Shaping a minibinder against a Kocuria DUF5666 domain

A leucine on a short strand offers a greasy foothold in the acidic surface of this target, a DUF5666 domain-containing protein from Kocuria. A glutamine lies nearby, with a small helix to one side and glutamates to the other. Every structure and outcome here is a computed prediction, and none comes from a binding experiment.

The target sequence: MQEAQDEGTEAAAAMLNETVTFENEVTEVHGPNLFTVGDEDTPVVGFDAAAAGLEDGDRVEVTGTVRQIVLTDTEAWGGFDFDQDENNYLVERELDLGVVAENVQAVPEE

The starting minibinder, 94 residues long: SLEAALREFREIYRSRAKAYLLRARELKRRRGEMSEEEFRERFEKLRRKFVRILAINLILILSRVEEYGGEEGRRRLKAAFRRYVREAFELSAQ

The predicted pose of the binder on its target:
Amino acid sequence: MQEAQDEGTEAAAAMLNETVTFENEVTEVHGPNLFTVGDEDTPVVGFDAAAAGLEDGDRVEVTGTVRQIVLTDTEAWGGFDFDQDENNYLVERELDLGVVAENVQAVPEE
Amino acid sequence: SLEAALREFREIYRSRAKAYLLRARELKRRRGEMSEEEFRERFEKLRRKFVRILAINLILILSRVEEYGGEEGRRRLKAAFRRYVREAFELSAQ
């Protein structure tokens, strides 16, 4: 168990504060500054998925910076004006990793 | 330098411990809204998140500074990590 956690921790350390590009499926749109993707419900902040026509289940390509969710340090987390629903969700995810979006695009299934 | 790395890690600890203790306090406030088993599970999950985020930062610091005092520098940073986890857990236990 600890060795698996150590391996995941090392992988996470390699990504922290790095810009990454990945594909995944939208799992929930929480508001104009927050949606989640993938089996782990990875938070993606700073992009208005609904305004872009994205819905749950859509496949997207995300480019963004991996950051730690620390609500008391809004500068590190992009300084977005989260609404109540978004804040309520982020409180449950505090200390997890998330992505501050630079670009999000829909990806066709085929 | 090693002293700069130790200062950086301490500041990270302060920031992450503040968040951890706030979440722990809120979980304790909500204790009556859940079973004791559910409370213990959520608290343990929160503790694991804190240990993981602090460990991620330790690894990052160790990987970025090649001129530490070798084994001594690694030993001191790892000792700080263990001390910080113990302190945060003691504070959250009241």
């Amino acid at each position: 168990m600890q060795e698996a956690q150590d391996e995941g921790t090392e992988a996470a350390a390699a990504m922290l504060n790095e810009t990454v590009t990945f594909e995944n499926e939208v799992t929930e749109v929480h508001g104009p500054n927050l949606f989640t993707v993938g089996d782990e419900d990875t938070p993606v902040v700073g992009f208005d998925a609904a305004a872009a026509g994205l819905e749950d289940g859509d496949r997207v390509e995300v480019t963004g910076t991996v950051r730690q969710i620390v609500l008391t340090d809004t500068e590190a987390w992009g300084g977005f004006d989260f609404d109540q629903d978004e804040n309520n969700y982020l409180v449950e995810r505090e200390l997890d990793l998330g992505v501050v979006a630079e670009n999000v695009q829909a990806v066709p299934e085929e | 330098s090693l002293e700069a790395a130790l200062r950086e890690f301490r500041e990270i600890y302060r920031s992450r411990a503040k968040a951890y203790l706030l979440r722990a306090r809120e979980l304790k406030r909500r204790r009556g809204e859940m079973s004791e088993e559910e409370f213990r599970e959520r608290f343990e999950k929160l503790r694991r998140k804190f240990v993981r985020i602090l460990a991620i930062n330790l690894i990052l610091i160790l990987s970025r500074v090649e001129e530490y005092g070798g084994e001594e520098g690694r030993r001191r940073l790892k000792a700080a990590f263990r001390r910080y986890v113990r302190e945060a857990f003691e504070l959250s236990a009241q």

The binder's first helix meets target Gln68, Val70, Val91, Glu92 and Glu94. Its second runs from target Asp96 past that leucine, Leu95, to the helix bearing Thr9 and Ala13. Each variant is compared with the baseline, the best design so far, and replacements are always in the binder.

What do Ile53 to Gln and Ile59 to Tyr do together? The variant ranks far worse. Gln53 keeps the isoleucine's packing on target Gln68 and Leu95 and adds hydrogen bonds to both, while Tyr59 still covers target Thr9, Glu10 and Ala13. Burying a polar amide may be costly, but neither replacement is tested alone.

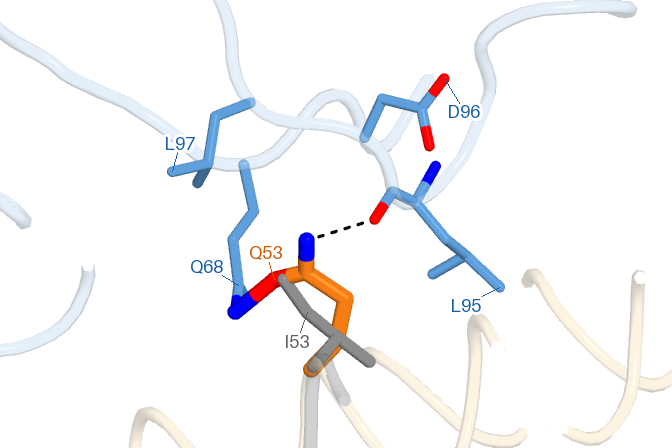
Ile53 to Gln beside target Gln68 and Leu95, with the old side chain gray, the new one orange and target residues blue. In every panel, a dashed line is a polar contact in that particular model; only those that persist from model to model count as bonds in the text.

How does Arg16 to Gln fare, on the first helix? It is predicted to be very damaging. The arginine hydrogen-bonds to target Gln68 and rests on Val70, whereas the variant has no dependable docked position. Glutamine may put a polar group where arginine offers its hydrocarbon stem.

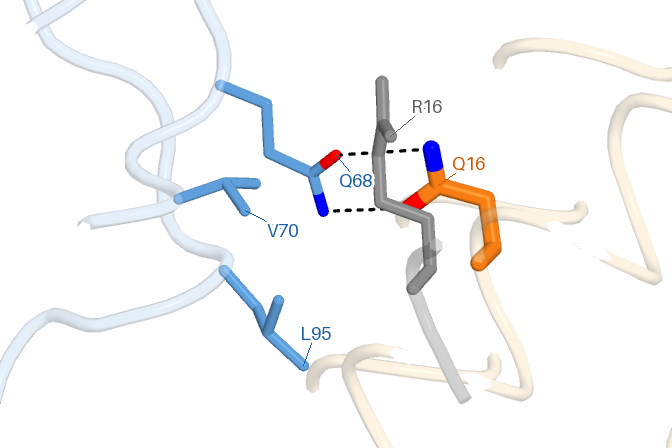
Arg16 to Gln near target Gln68, Val70 and Leu95.

What about Arg48 to His with Asn57 to Met? This pair ranks far worse, and its placement on the target is uncertain. Arg48 has no lasting target contact, but Asn57 hydrogen-bonds to target Gln68. Methionine is poorly suited to that job, making it the likelier, though unproven, cause.

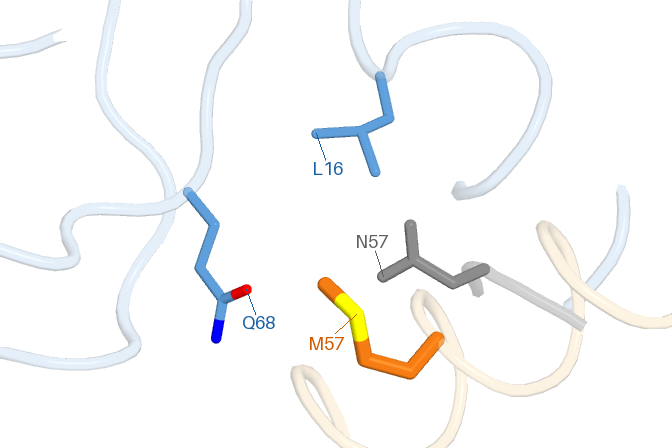
Asn57 to Met near target Leu16 and Gln68.

And Asn57 to Trp alone? It ranks worse. Tryptophan keeps a hydrogen bond to target Gln68 and leans on target Leu16. Binder Lys18 and Ile53 gain contacts, but binder Leu60 loses its packing on target Leu16, and Ala19 its packing on target Glu94. The large ring seems to displace useful contacts.

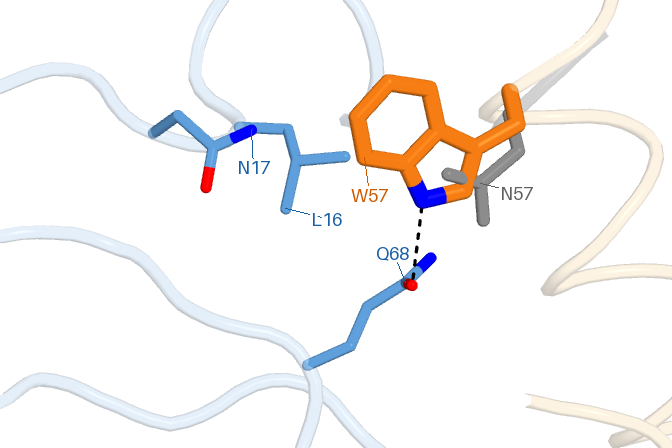
Asn57 to Trp with target Leu16, Asn17 and Gln68.

What happens with Lys18 to Arg and Leu54 to Asn? The variant ranks better and becomes the baseline, carrying both forward. Lys18 only grazes target Thr72, and Arg18, Leu54 and Asn54 have no consistent target contact. The backbone of binder Ile53 gains a hydrogen bond to target Gln68, while binder Arg30 loses its salt bridge to target Glu92. These contacts do not clearly explain the gain.

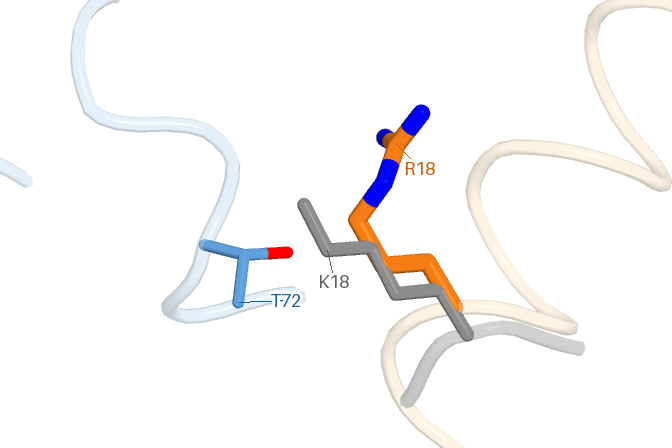
Lys18 to Arg near target Thr72.

How do Phe50 to Trp and Leu58 to Gln compare? They rank far worse, with no reliable model of the complex. Phe50 just brushes target Leu95, and Leu58 makes no steady contact. A bigger ring or a lost hydrophobic side chain could upset the binder's own packing.

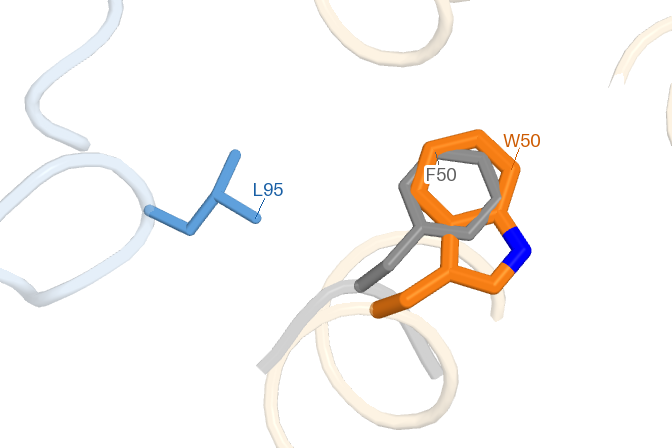
Phe50 to Trp near target Leu95.

What follows from Lys49 to Tyr with Leu60 to Asn? The pair is predicted to be highly damaging and leaves the docking unresolved. Lys49 hydrogen-bonds to the backbone of target Glu92 and Glu94, lies against Leu95 and forms a salt bridge with Asp96. Tyrosine lacks the charge for that role, though losing Leu60's light touch on target Ala13, Leu16 and Asn17 may also matter.

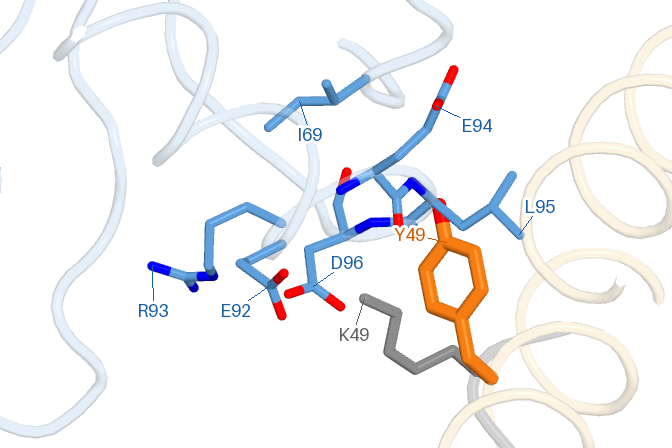
Lys49 to Tyr, overlaid on the baseline pose, among target Glu92, Glu94, Leu95 and Asp96.

What does Arg16 to Leu do? It is predicted to be advantageous and joins the baseline. The leucine gives up the hydrogen bond to target Gln68 and only skims Gln68, Val70 and Leu95. Binder Ile53 loses its backbone hydrogen bond too, but binder Tyr20 and Phe50 now pack on target Leu95, and Ile56 reaches target Leu16. A compact nonpolar side chain may let its neighbors settle closer.

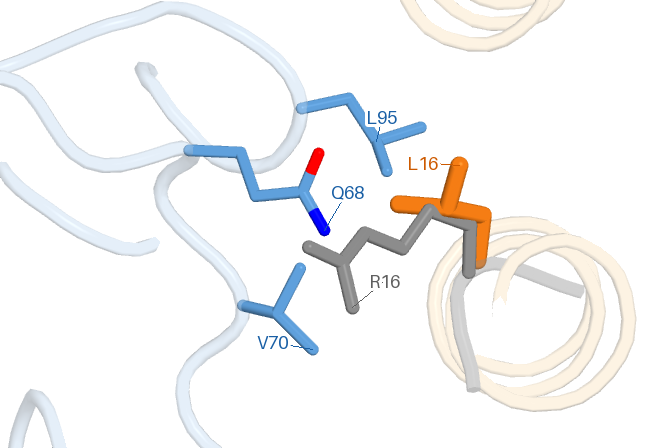
Arg16 to Leu beside target Gln68, Val70 and Leu95.

How about Ala19 to Trp, one helical turn along? It ranks far worse. The alanine sits against target Glu94, and with tryptophan no trustworthy pose emerges. There is probably too little room for the ring.

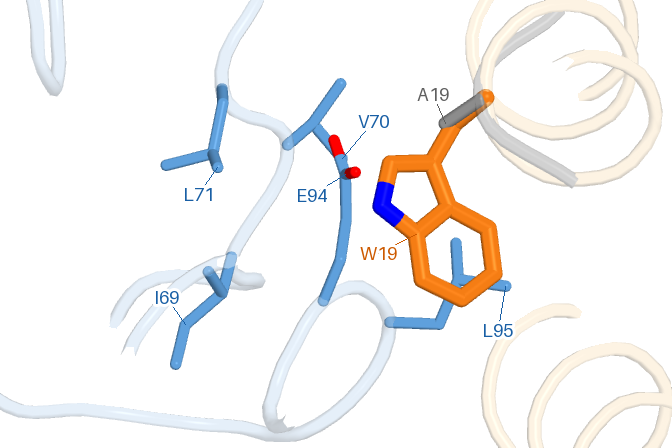
Ala19 to Trp, overlaid on the baseline pose, near target Val70, Glu94 and Leu95.

What is the effect of Ile56 to Tyr? The prediction is severe damage, with no convincing docking. On the second helix, Ile56 nestles among target Thr9, Ala12, Ala13 and Leu16. That largely nonpolar patch seems a poor match for a long ring with a polar tip.

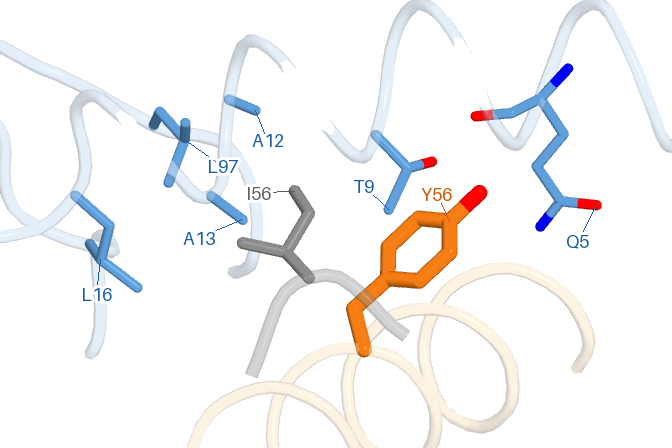
Ile56 to Tyr, overlaid on the baseline pose, against target Thr9, Ala12, Ala13 and Leu16.

Does Ile12 to Val change anything? It is predicted to be tolerated, ranking about the same, and the baseline keeps Ile12. Neither side chain has a steady target contact, so trimming this first-helix position presumably costs the interface little.

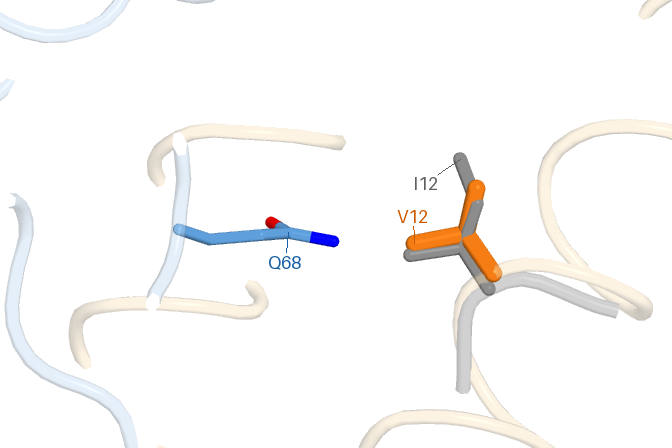
Ile12 to Val with target Gln68.

Where do Ile56 to Met and Asn57 to Ser land? They rank far worse, and the binder's position becomes doubtful. Flexible methionine may fill Ile56's patch poorly, and serine may be too short to reach target Gln68 as Asn57 does. The two effects cannot be separated.

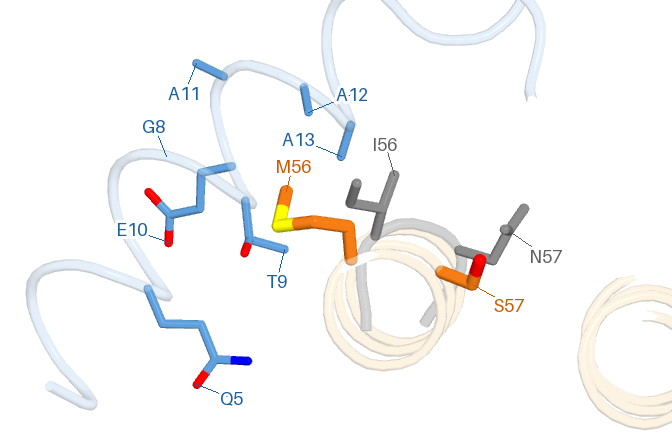
Ile56 to Met and Asn57 to Ser, overlaid on the baseline pose, near target Thr9, Ala12 and Ala13.

And Ile56 to Leu by itself? This too ranks far worse, without a credible pose. Leucine matches isoleucine in size and greasiness but branches one carbon farther out. Together with tyrosine and methionine, this suggests that the patch around target Ala12 and Ala13 selects for shape.

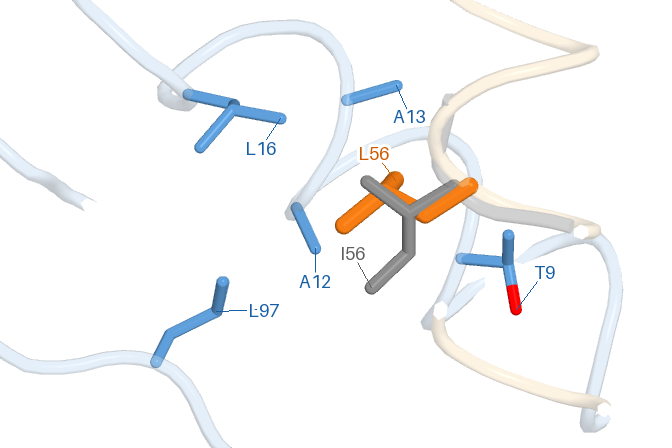
Ile56 to Leu, overlaid on the baseline pose, by target Thr9, Ala12, Ala13 and Leu16.

What comes of Lys49 to Asn? The variant ranks worse. Asparagine retains contact with target Leu95 and the Glu94 backbone, but loses Asp96 and the Glu92 backbone. Binder Arg42 and Lys45 pick up target Glu92, while Ala19 slips off Glu94. These new contacts apparently cannot replace lysine's reach and charge.

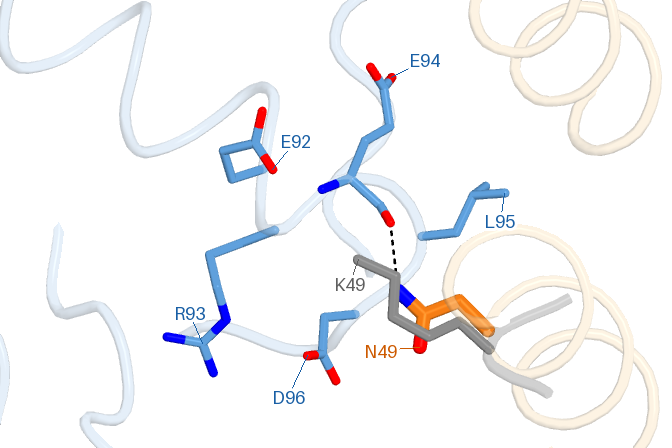
Lys49 to Asn with target Glu92, Glu94, Leu95 and Asp96.

How does Phe50 to Leu turn out? It is predicted to be strongly damaging. Both side chains pack on target Leu95, but the binder docks differently with leucine. The phenyl ring may help set the binder's orientation.

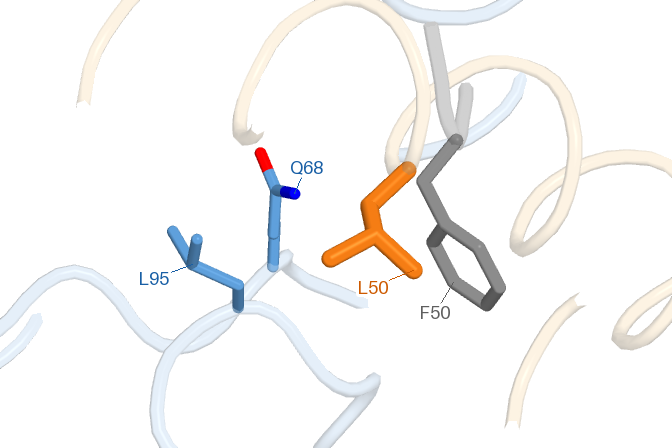
Phe50 to Leu near target Gln68 and Leu95, with the old binder overlaid on the new pose.

What about Tyr20 to Val with Asn57 to Ile? The combination ranks far worse and yields no dependable complex. Valine may fall short of target Leu95, which Tyr20 covers, and isoleucine's side chain cannot hydrogen-bond to target Gln68. Either loss could be responsible.

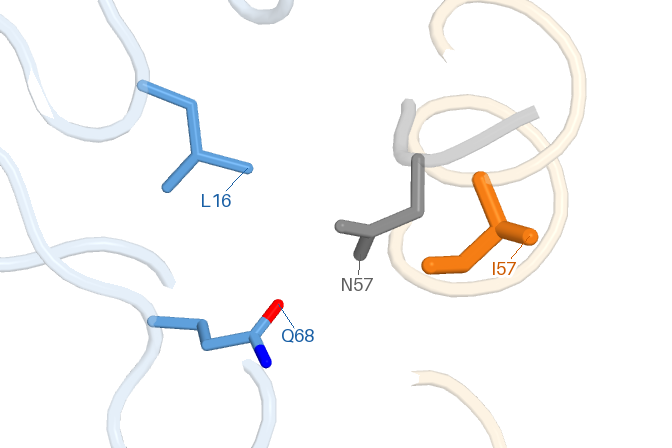
Asn57 to Ile, overlaid on the baseline pose, near target Leu16 and Gln68.

What do Arg23 to Tyr and Ala55 to Arg bring? The ranking is far worse. Tyr23 keeps the arginine's packing on target Val91 but loses Glu94, salt bridge included. Arg55 presses on target Thr9, which alanine hardly reaches, and binder Arg42 pairs with target Glu92. Binder Ala19 and Tyr20 lose their packing, so the trouble plausibly centers on the first helix, though neither replacement is isolated.

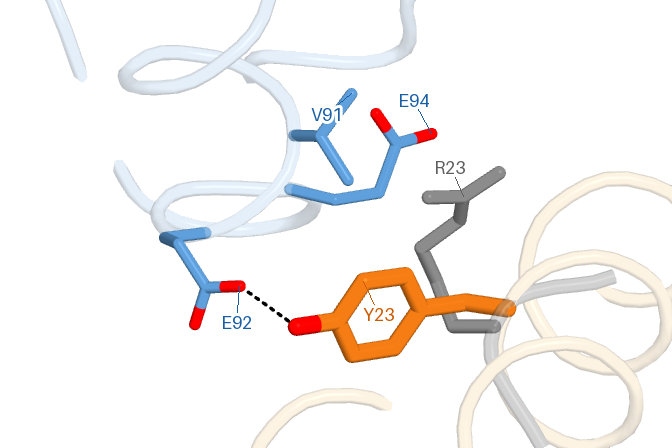
Arg23 to Tyr with target Val91, Glu92 and Glu94.

How do Val51 to Ser and Ile59 to Met fare? They are predicted to be very damaging, and the docking is unclear. Val51 has no regular target contact, while Ile59 lies on target Thr9, Glu10 and Ala13. Methionine might fit there less well, or serine might loosen the binder's fold.

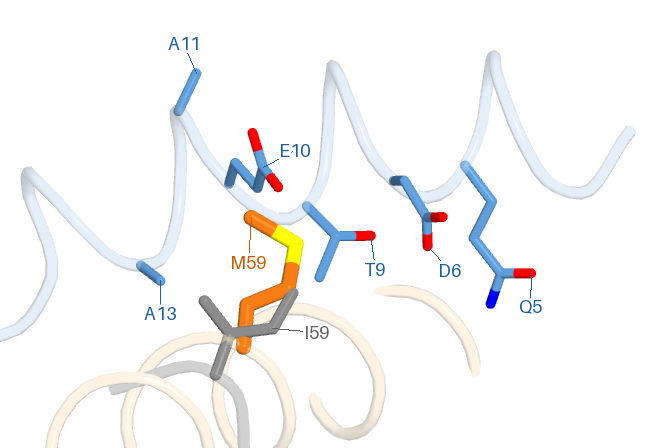
Ile59 to Met, overlaid on the baseline pose, near target Thr9, Glu10 and Ala13.

What happens with binder Leu16 to Glu? It ranks far worse, with no reliable placement. Where leucine lightly touches target Gln68, Val70 and Leu95, glutamate brings negative charge toward an acidic protein. Like glutamine, it probably puts a polar group where hydrocarbon is preferred.

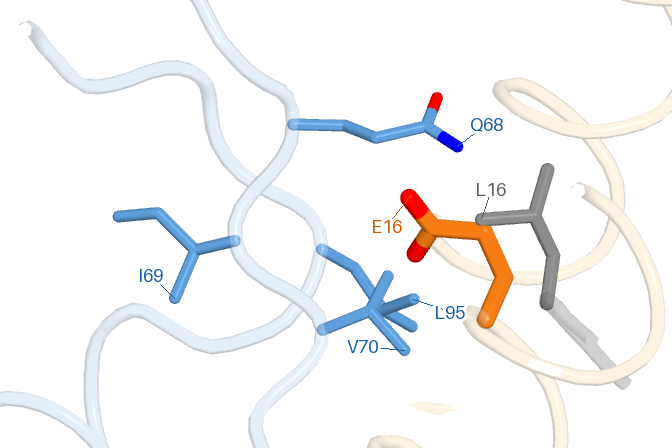
Binder Leu16 to Glu, overlaid on the baseline pose, near target Gln68, Val70 and Leu95.

The best design overall carries Arg16 to Leu, Lys18 to Arg and Leu54 to Asn. It ranks far better than the start, and its interface is predicted with confidence.

The final sequence: SLEAALREFREIYRSLARAYLLRARELKRRRGEMSEEEFRERFEKLRRKFVRINAINLILILSRVEEYGGEEGRRRLKAAFRRYVREAFELSAQ

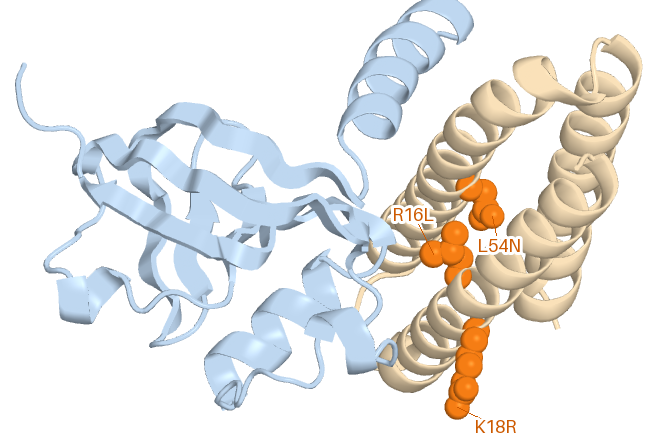
The final complex, with the target pale blue, the binder pale orange and the changed side chains as orange spheres.

Against this target, the predictions favor nonpolar cover for its Leu95, supplied by binder Tyr20, Phe50 and Ile53, with leucine nearby at binder position 16. They favor isoleucine specifically at binder position 56, against the target's small helix, with Ile59 alongside. Long, positive side chains suit the acidic edge, where binder Lys49 pairs with target Asp96 and Arg23 with target Glu94. Binder Asn57 offers target Gln68 a compact hydrogen-bonding partner. The evidence for positions 20, 23, 53 and 59 is weaker, since they change only in pairs.

The predictions argue against large rings at binder positions 19, 56 and 57, glutamine or glutamate at 16, and shorter side chains at 49 and 50. In these models, extra hydrogen bonds do not reliably help, and close packing around target Leu95 and the small helix appears to matter more.